A binder must repay the cost of stripping water from a protein surface, and the site considered here makes that a mixed problem. Its helices and loops set hydrocarbon side chains, which favor burial, beside polar and charged groups, which need partners when covered. The target is a homeodomain-like domain-containing protein from Streptosporangium, and the binder is a nanobody. All structures here are computed, so every effect on binding is a prediction rather than a measurement.

Target sequence: MTEPERVPFLVPDHVTQLIREHLVCITEIAERTQVTKQAVSQWVDRYPEFADLIVVELGRGPLFWWPQVQALLAELGVPNRKAAEAQKKRHGRQGARS

Starting nanobody: EVQLVESGGGLVEAGGSLRLSCVASGLTRRIIVMAWFRQVPGQEREFVSHIIWQLDVTYYADSVKGRFTISRDNAKNAMYLQMNELKPDDTAVYYCAAATFLSLYVLSPSGYQFWGQGTQVTVSS

Predicted starting complex, target first:
């Protein structure tokens, strides 16, 4: 009796590609969102919903699933681009309107 | 915590069609993958199909490819399995499953955390 294959070494390529593409660390989140790593770390500390999206904690830090991070950031309104843009206008163009 | 409820099973003649539904409730934001498995009494649960929730990437067992279609409705937190060209060998209890992680065991029941109660599909010859 031949032993059947117990582990699918033919794990579909789509699974490995999705993991490689969408499993992200804080550095990758920072790059994709155009903010500092420190800002992303603060999001994780401030928002319990963000900490709840940690898929796995490694010695190098937490990993997340990027589509869930994107959805949560949109829900939370983070980063606050409108406040940053308003502050930028006050600093950069004081008194110039025409 | 995620709760899953299947519906849509029944008796159908060979060559016929059925559409199964699975509605998810609870902490559904954390779902990464949902799947259909099936089980004949005395056998282990067999993978049928899965969908990577937010990406709509699908995958099918060879035995159902071309006949079954998995889909979802994000607004309703629902997953569907359209089963066409049904055969007596498709007779089984069909289970909806979900996970909040994507493991390399996603073709096995051990890759899933949450399970529905099952819905019986019987295909007569």
């Amino acid at each position: 009796m031949t032993e059947p294959e117990r582990v699918p070494f033919l794990v579909p390529d789509h699974v490995t590609q999705l993991i490689r593409e969408h499993l992200v660390c804080i550095t990758e989140i920072a790059e994709r969102t155009q903010v500092t790593k420190q800002a992303v770390s603060q999001w994780v500390d401030r928002y319990p919903e963000f900490a709840d999206l940690i898929v796995v904690e490694l010695g190098r830090g937490p990993l997340f699933w990027w589509p869930q991070v994107q959805a949560l950031l949109a829900e939370l309104g983070v980063p606050n681009r409108k406040a940053a843009e308003a502050q930028k206008k006050r600093h950069g163009r004081q008194g110039a309107r025409s | 915590e995620v709760q899953l409820v299947e519906s849509g099973g029944g008796l159908v003649e060979a060559g016929g069609s059925l559409r199964l539904s699975c509605v998810a409730s609870g902490l559904t934001r954390r779902i990464i993958v949902m799947a259909w498995f099936r089980q004949v009494p005395g056998q282990e649960r067999e993978f049928v199909s899965h969908i990577i929730w937010q990406l709509d990437v699908t995958y099918y067992a060879d035995s159902v490819k071309g006949r079954f279609t998995i889909s979802r409705d994000n607004a309703k937190n629902a997953m569907y399995l359209q089963m066409n060209e049904l055969k007596p060998d498709d007779t089984a209890v069909y289970y909806c499953a979900a996970a909040t992680f994507l493991s390399l065991y996603v073709l096995s029941p051990s890759g899933y955390q949450f399970w529905g109660q099952g819905t019986q599909v019987t295909v007569s010859s």

Numbering is sequential along each chain, not by an antibody scheme. Every mutation is in the nanobody's binding loops (CDRs), and each step modifies the incumbent, the best design so far.

## Step 1: All three loops

Changing R to Y at position 29, I to V at position 32, L to Y at position 55 and L to R at position 102 is predicted to diminish binding. The variant cannot be placed reliably on the target. It gives up R29's salt bridge to target E75 and puts a charge where L102 meets nonpolar target V15, I19 and W65. Either could be costly, but neither is isolated.

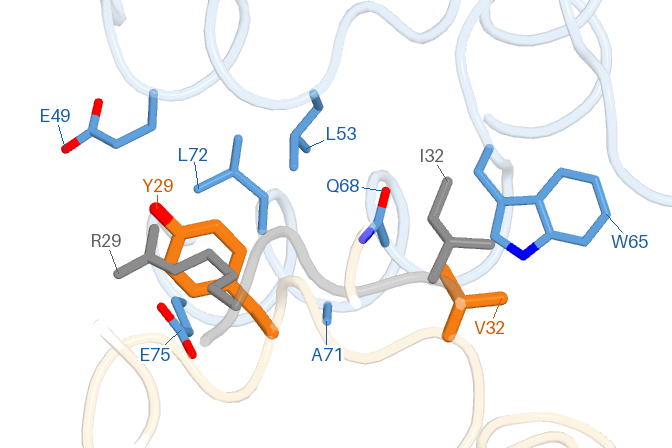
R29Y and I32V near target W65, Q68 and E75, with old side chains gray, new ones orange and target residues blue. In every panel, a dashed line is a polar contact in that particular model; the text counts only contacts that most of the models share.

## Step 2: Amides to acids

With Q to E at position 54 and Q to E at position 113, predicted binding is essentially unchanged. E54 still meets target P67 but, lacking glutamine's donor group, loses the hydrogen bond to the target's Q68 backbone. That bond seems to be worth little. Position 113 has no lasting contact, and the incumbent stays.

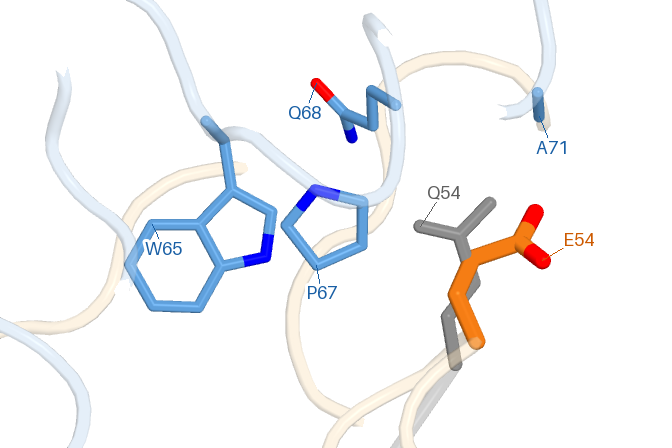
Q54E beside target P67 and Q68.

## Step 3: Positions 32 and 102

Together, I to V at position 32 and L to Q at position 102 are predicted to boost binding. V32 keeps the contact with target W65. Q102 withdraws from the nonpolar patch that leucine covered, while the neighboring F101 gains target V55 and W65, and R29 gains target E49. CDR3 may be settling into a better fit. Both mutations are carried forward.

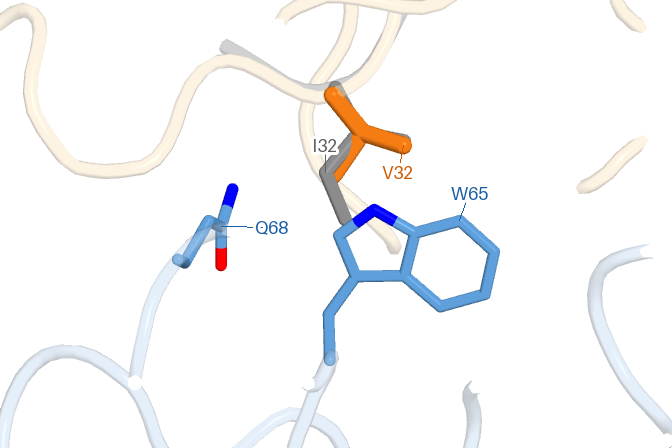
I32V with target W65 and Q68.

## Step 4: Positions 101 and 113

The pair F to L at position 101 and Q to D at position 113 is predicted to diminish binding. The smaller leucine holds target W65 but no longer reaches V55, and D113 stays clear of the target. Lost coverage might matter in this setting, though the paired mutations leave the cause open.

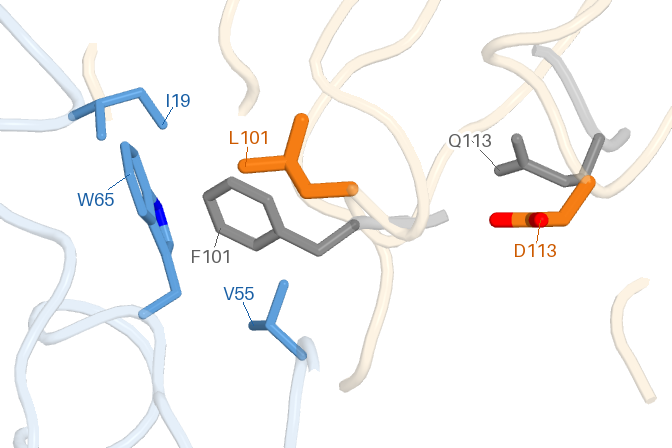
F101L and Q113D, with target I19, V55 and W65.

## Step 5: Positions 54 and 107

Next, Q to L at position 54 and L to Y at position 107 are predicted to diminish binding. Locally both look useful: L54 sits more closely against target P67 and Q68, and Y107 adds target F9 to P12. Elsewhere, however, F101 loses target V55 and W65 as Q102 moves in, and L55 loses target L18. The rearrangement may outweigh the gains.

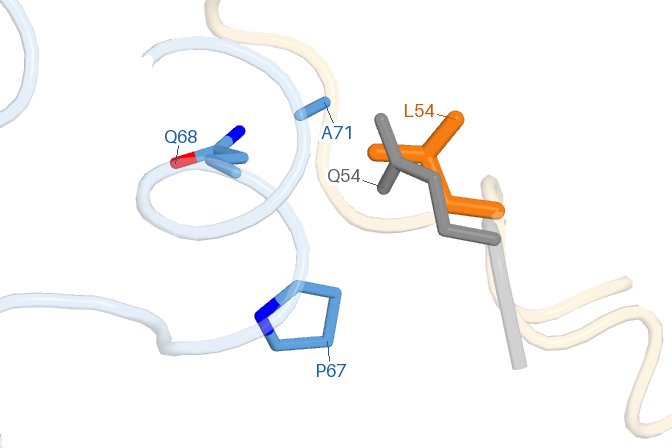
Q54L beside target P67, Q68 and A71.

## Step 6: A proline and polar side chains

Combining I to P at position 31, L to Q at position 55, L to R at position 104 and Y to K at position 105 is predicted to diminish binding sharply. No dependable complex emerges. Proline lacks a backbone NH and may disturb position 31's hydrogen bond to target Q68. Meanwhile L55 turns polar beside target L18 and P67, and R104 brings charge toward target V11 and I19. Their separate costs are unknown.

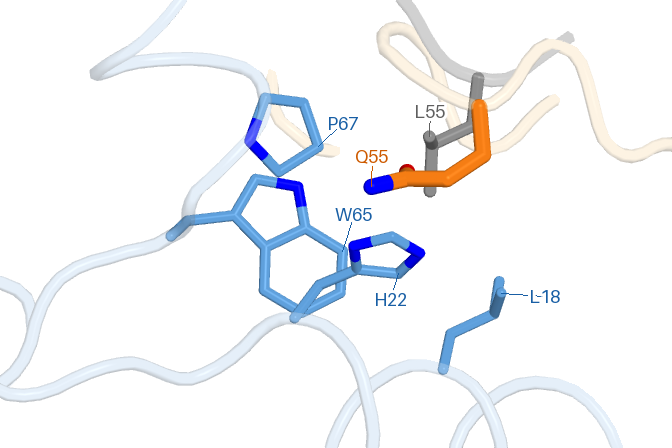
L55Q laid onto the earlier design's pose, near target L18, H22 and P67.

## Step 7: Positions 52 and 54

Introducing I to W at position 52 with Q to L at position 54 is predicted to boost binding. Isoleucine reaches only target L18, whereas tryptophan's broad ring spans V15, L18 and W65. L54 rests against target P67. Burying more nonpolar surface plausibly makes up for L55 leaving target L18, and this design becomes the incumbent.

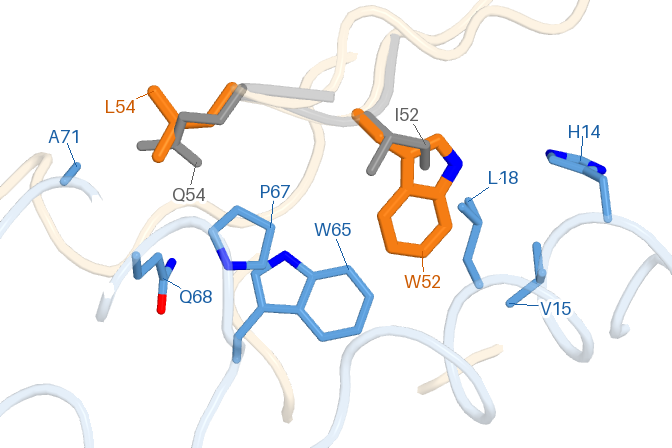
I52W and Q54L with target V15, L18, W65 and P67.

## Step 8: Positions 54 and 105

Binding is predicted to diminish after L to E at position 54 and Y to F at position 105. E54 still touches target P67, but a carboxylate is probably a poorer partner than leucine for that hydrocarbon ring. F105 keeps target V11 and trades L10 for F9, while R29 loses target E49. Either mutation could be responsible.

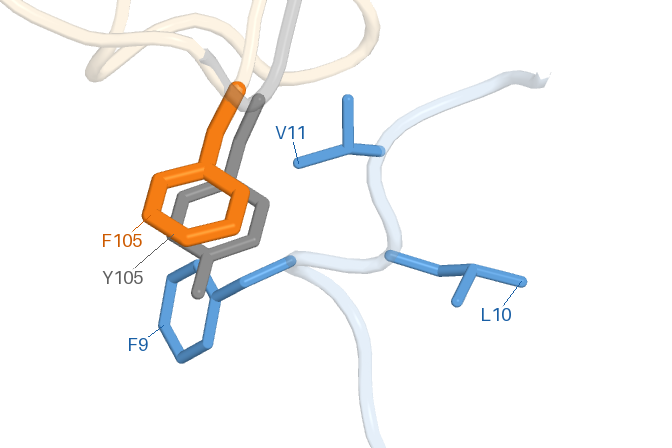
Y105F beside target F9, L10 and V11.

## Step 9: Positions 29 and 104

R to N at position 29, paired with L to F at position 104, is predicted to diminish binding greatly. The variant's placement is uncertain. Short, neutral asparagine cannot reproduce arginine's salt bridge to target E75, and phenylalanine may be too bulky where leucine fits against target V11 and I19.

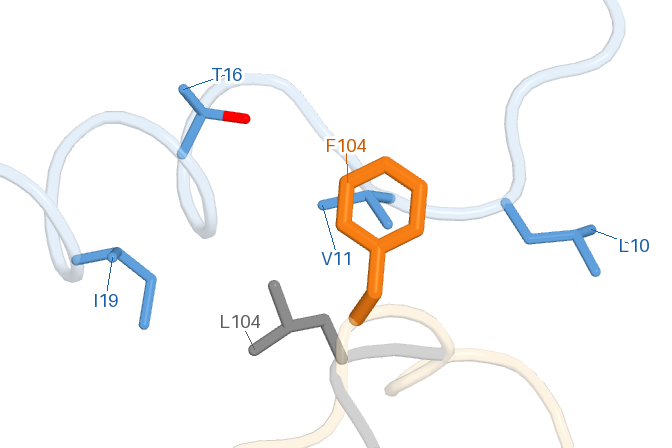
L104F laid onto the earlier design's pose, near target V11 and I19.

## Step 10: Positions 29 and 107

Substituting R to L at position 29 and L to N at position 107 is predicted to diminish binding. L29 retains target L53 and the backbone hydrogen bond to Q68, but forfeits the E49 contact and the E75 salt bridge. N107 only grazes target P12. Both an ion pair and nonpolar cover are lost, and each may contribute.

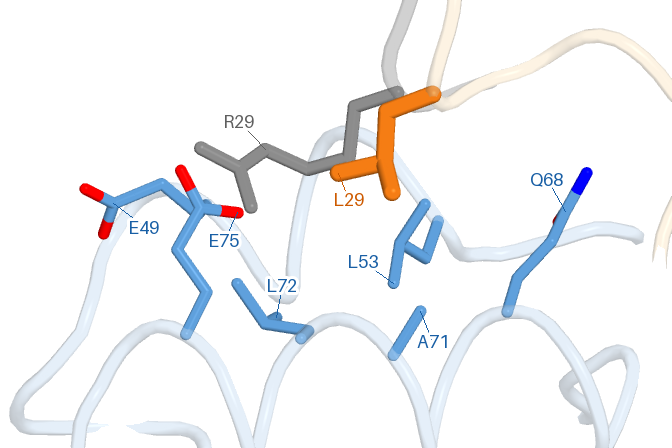
R29L among target E49, L53, Q68 and E75.

## Step 11: Positions 50 and 104

A steep drop in binding is predicted for H to R at position 50 with L to F at position 104. The model finds no convincing arrangement. Long, charged arginine may not suit the place where H50 hydrogen bonds to target H14. F104 also appears in step 9, which suggests crowding, although it is never tested alone.

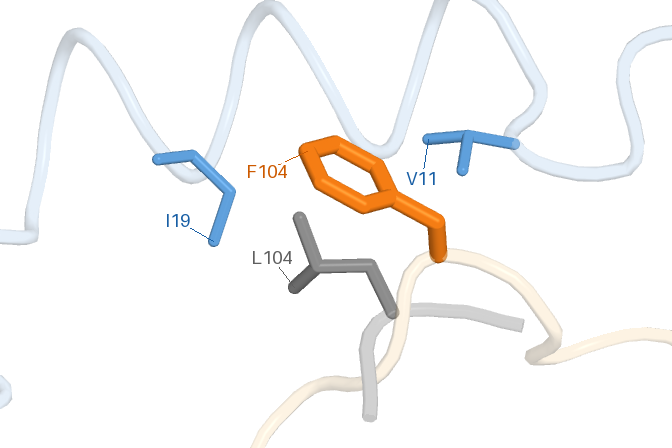
L104F overlaid on the earlier design's pose, with target V11 and I19.

## Step 12: Positions 52 and 54 again

Making W to I at position 52 and L to N at position 54 is predicted to diminish binding substantially. I52 keeps target L18 but uncovers V15 and W65, and N54 scarcely reaches target P67. L55's return to target L18 apparently cannot compensate. Read with step 7, this supports broad nonpolar coverage by CDR2.

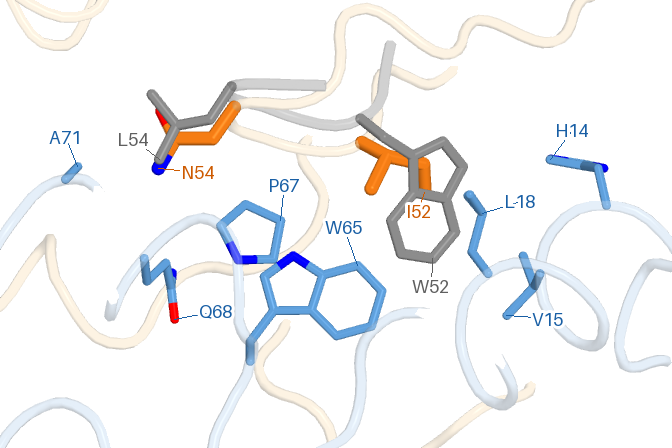
W52I and L54N with target V15, L18, W65 and P67.

## Step 13: Two hydroxyl groups

The mutations F to Y at position 101 and L to T at position 107 are predicted to diminish binding severely. F101 lies against target I19, V55 and W65, whereas Y101 merely brushes V55, and Q102 takes over I19 and W65. A hydroxyl may be hard to bury in this nonpolar patch. T107 retains target P12, but its share of the effect is unresolved.

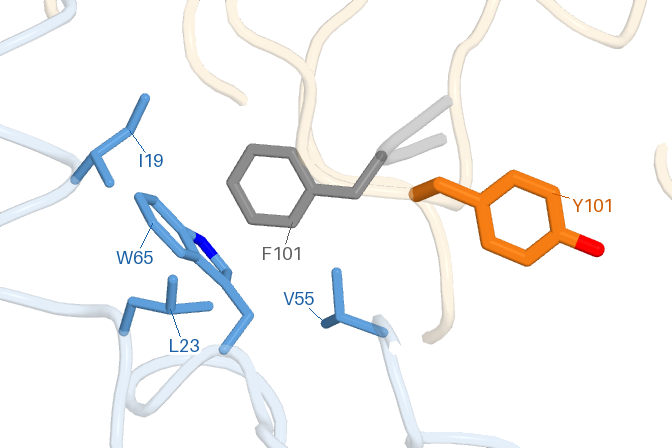
F101Y near target I19, V55 and W65.

## Step 14: Positions 101 and 105

F to L at position 101 and Y to E at position 105 are jointly predicted to boost binding. L101 keeps target I19 and W65 while releasing V55, and E105 exchanges target L10 and V11 for F9. These contacts do not explain the gain. Given step 4, leucine's value may depend on its companions. Both mutations join the incumbent.

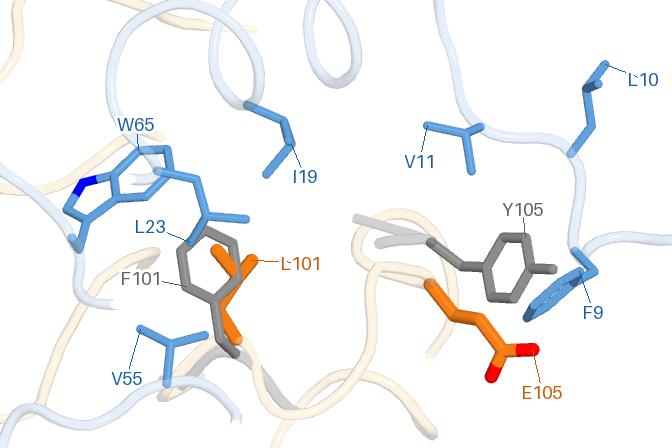
F101L and Y105E with target F9, V11, I19 and W65.

## Step 15: Threonines in CDR2

Applying L to T at position 54 and V to T at position 57 is predicted to diminish binding. The shorter T54 loses target Q68 and hardly meets P67. T57, shaped like valine, still touches target L18 but brings a hydroxyl to it. Both plausibly reduce the reward for excluding water.

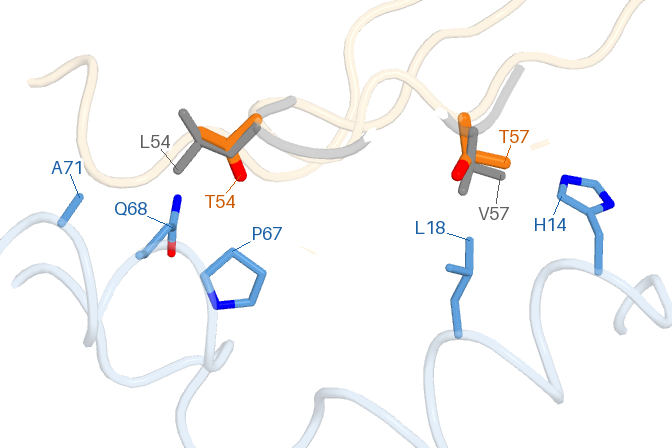
L54T and V57T with target L18, P67 and Q68.

## Step 16: Positions 54 and 59

L to M at position 54 with Y to L at position 59 is predicted to diminish binding markedly. M54 keeps target P67 and Q68 and adds A71. L59, however, largely loses tyrosine's contact with target H14, and H50's hydrogen bond to H14 disappears. Leaving that histidine unattended is the likelier cause.

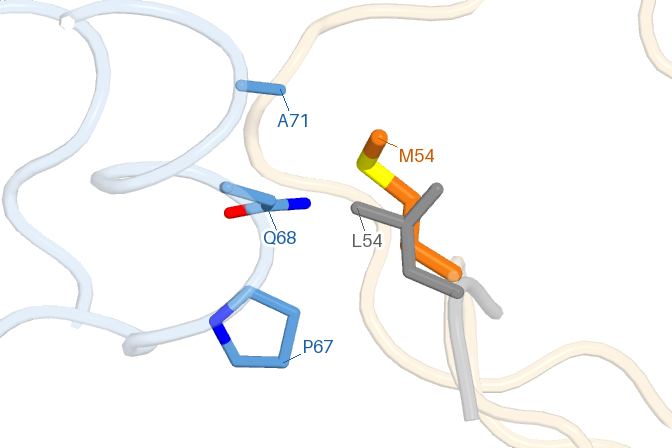
L54M beside target P67, Q68 and A71.

## Step 17: Positions 33, 56, 107 and 113

The set V to I at position 33, D to G at position 56, L to Y at position 107 and Q to D at position 113 is predicted to boost binding. Y107 keeps target P12, lies against H14 and hydrogen bonds to it, an interaction absent in step 5. This may offset the loss of H50's bond to H14 and V57's contact with target L18. The other mutations make no persistent contacts but could act indirectly, so credit remains shared. All four are kept.

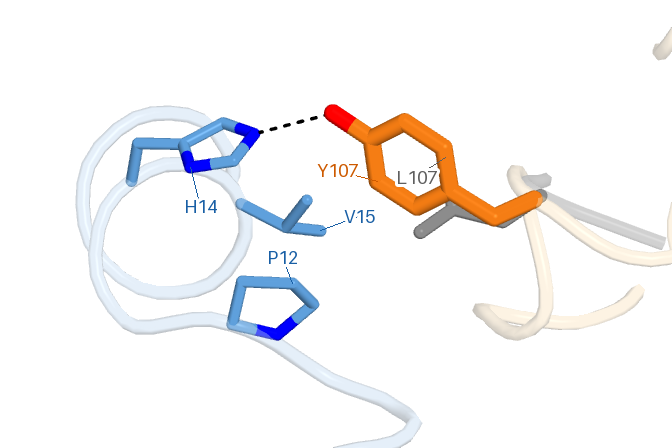
L107Y with target P12, H14 and V15.

## What the target asks of a binder

The design from step 17 is the best overall. Its interface is modeled with confidence, and it is predicted to bind far better than the starting nanobody.

Final nanobody: EVQLVESGGGLVEAGGSLRLSCVASGLTRRIVIMAWFRQVPGQEREFVSHIWWLLGVTYYADSVKGRFTISRDNAKNAMYLQMNELKPDDTAVYYCAAATLQSLEVYSPSGYDFWGQGTQVTVSS

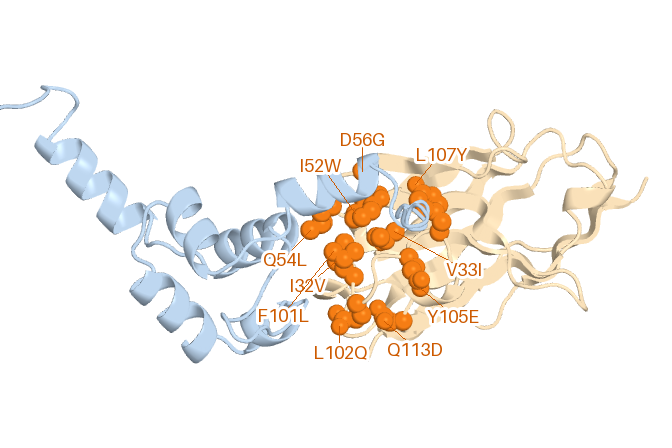
The final complex, with the target pale blue, the binder pale orange and side chains that differ from the start as orange spheres.

The predictions favor a nonpolar center: a broad aromatic at binder position 52 across target V15, L18 and W65, valine at 32 against W65, and leucines at 101 and 104 covering I19, W65 and V11. Leucines at 54 and 55 extend this cover to target P67 and H22.

Around that center, they favor specific polar partners. Binder R29 pairs with target E75, the backbone of positions 29 to 31 hydrogen bonds to target Q68, and Q102 bonds to the backbone of target V55. Tyrosines at 59 and 107 engage target H14.

The changes to avoid, all inferred from combined mutations, are losing arginine at 29, shrinking 52 or 59, short polar residues at 54, a hydroxyl at 101, and extra bulk or charge at 104. Since L54, L101 and Y107 each appear in both predicted gains and predicted losses, a side chain is best judged together with its neighbors.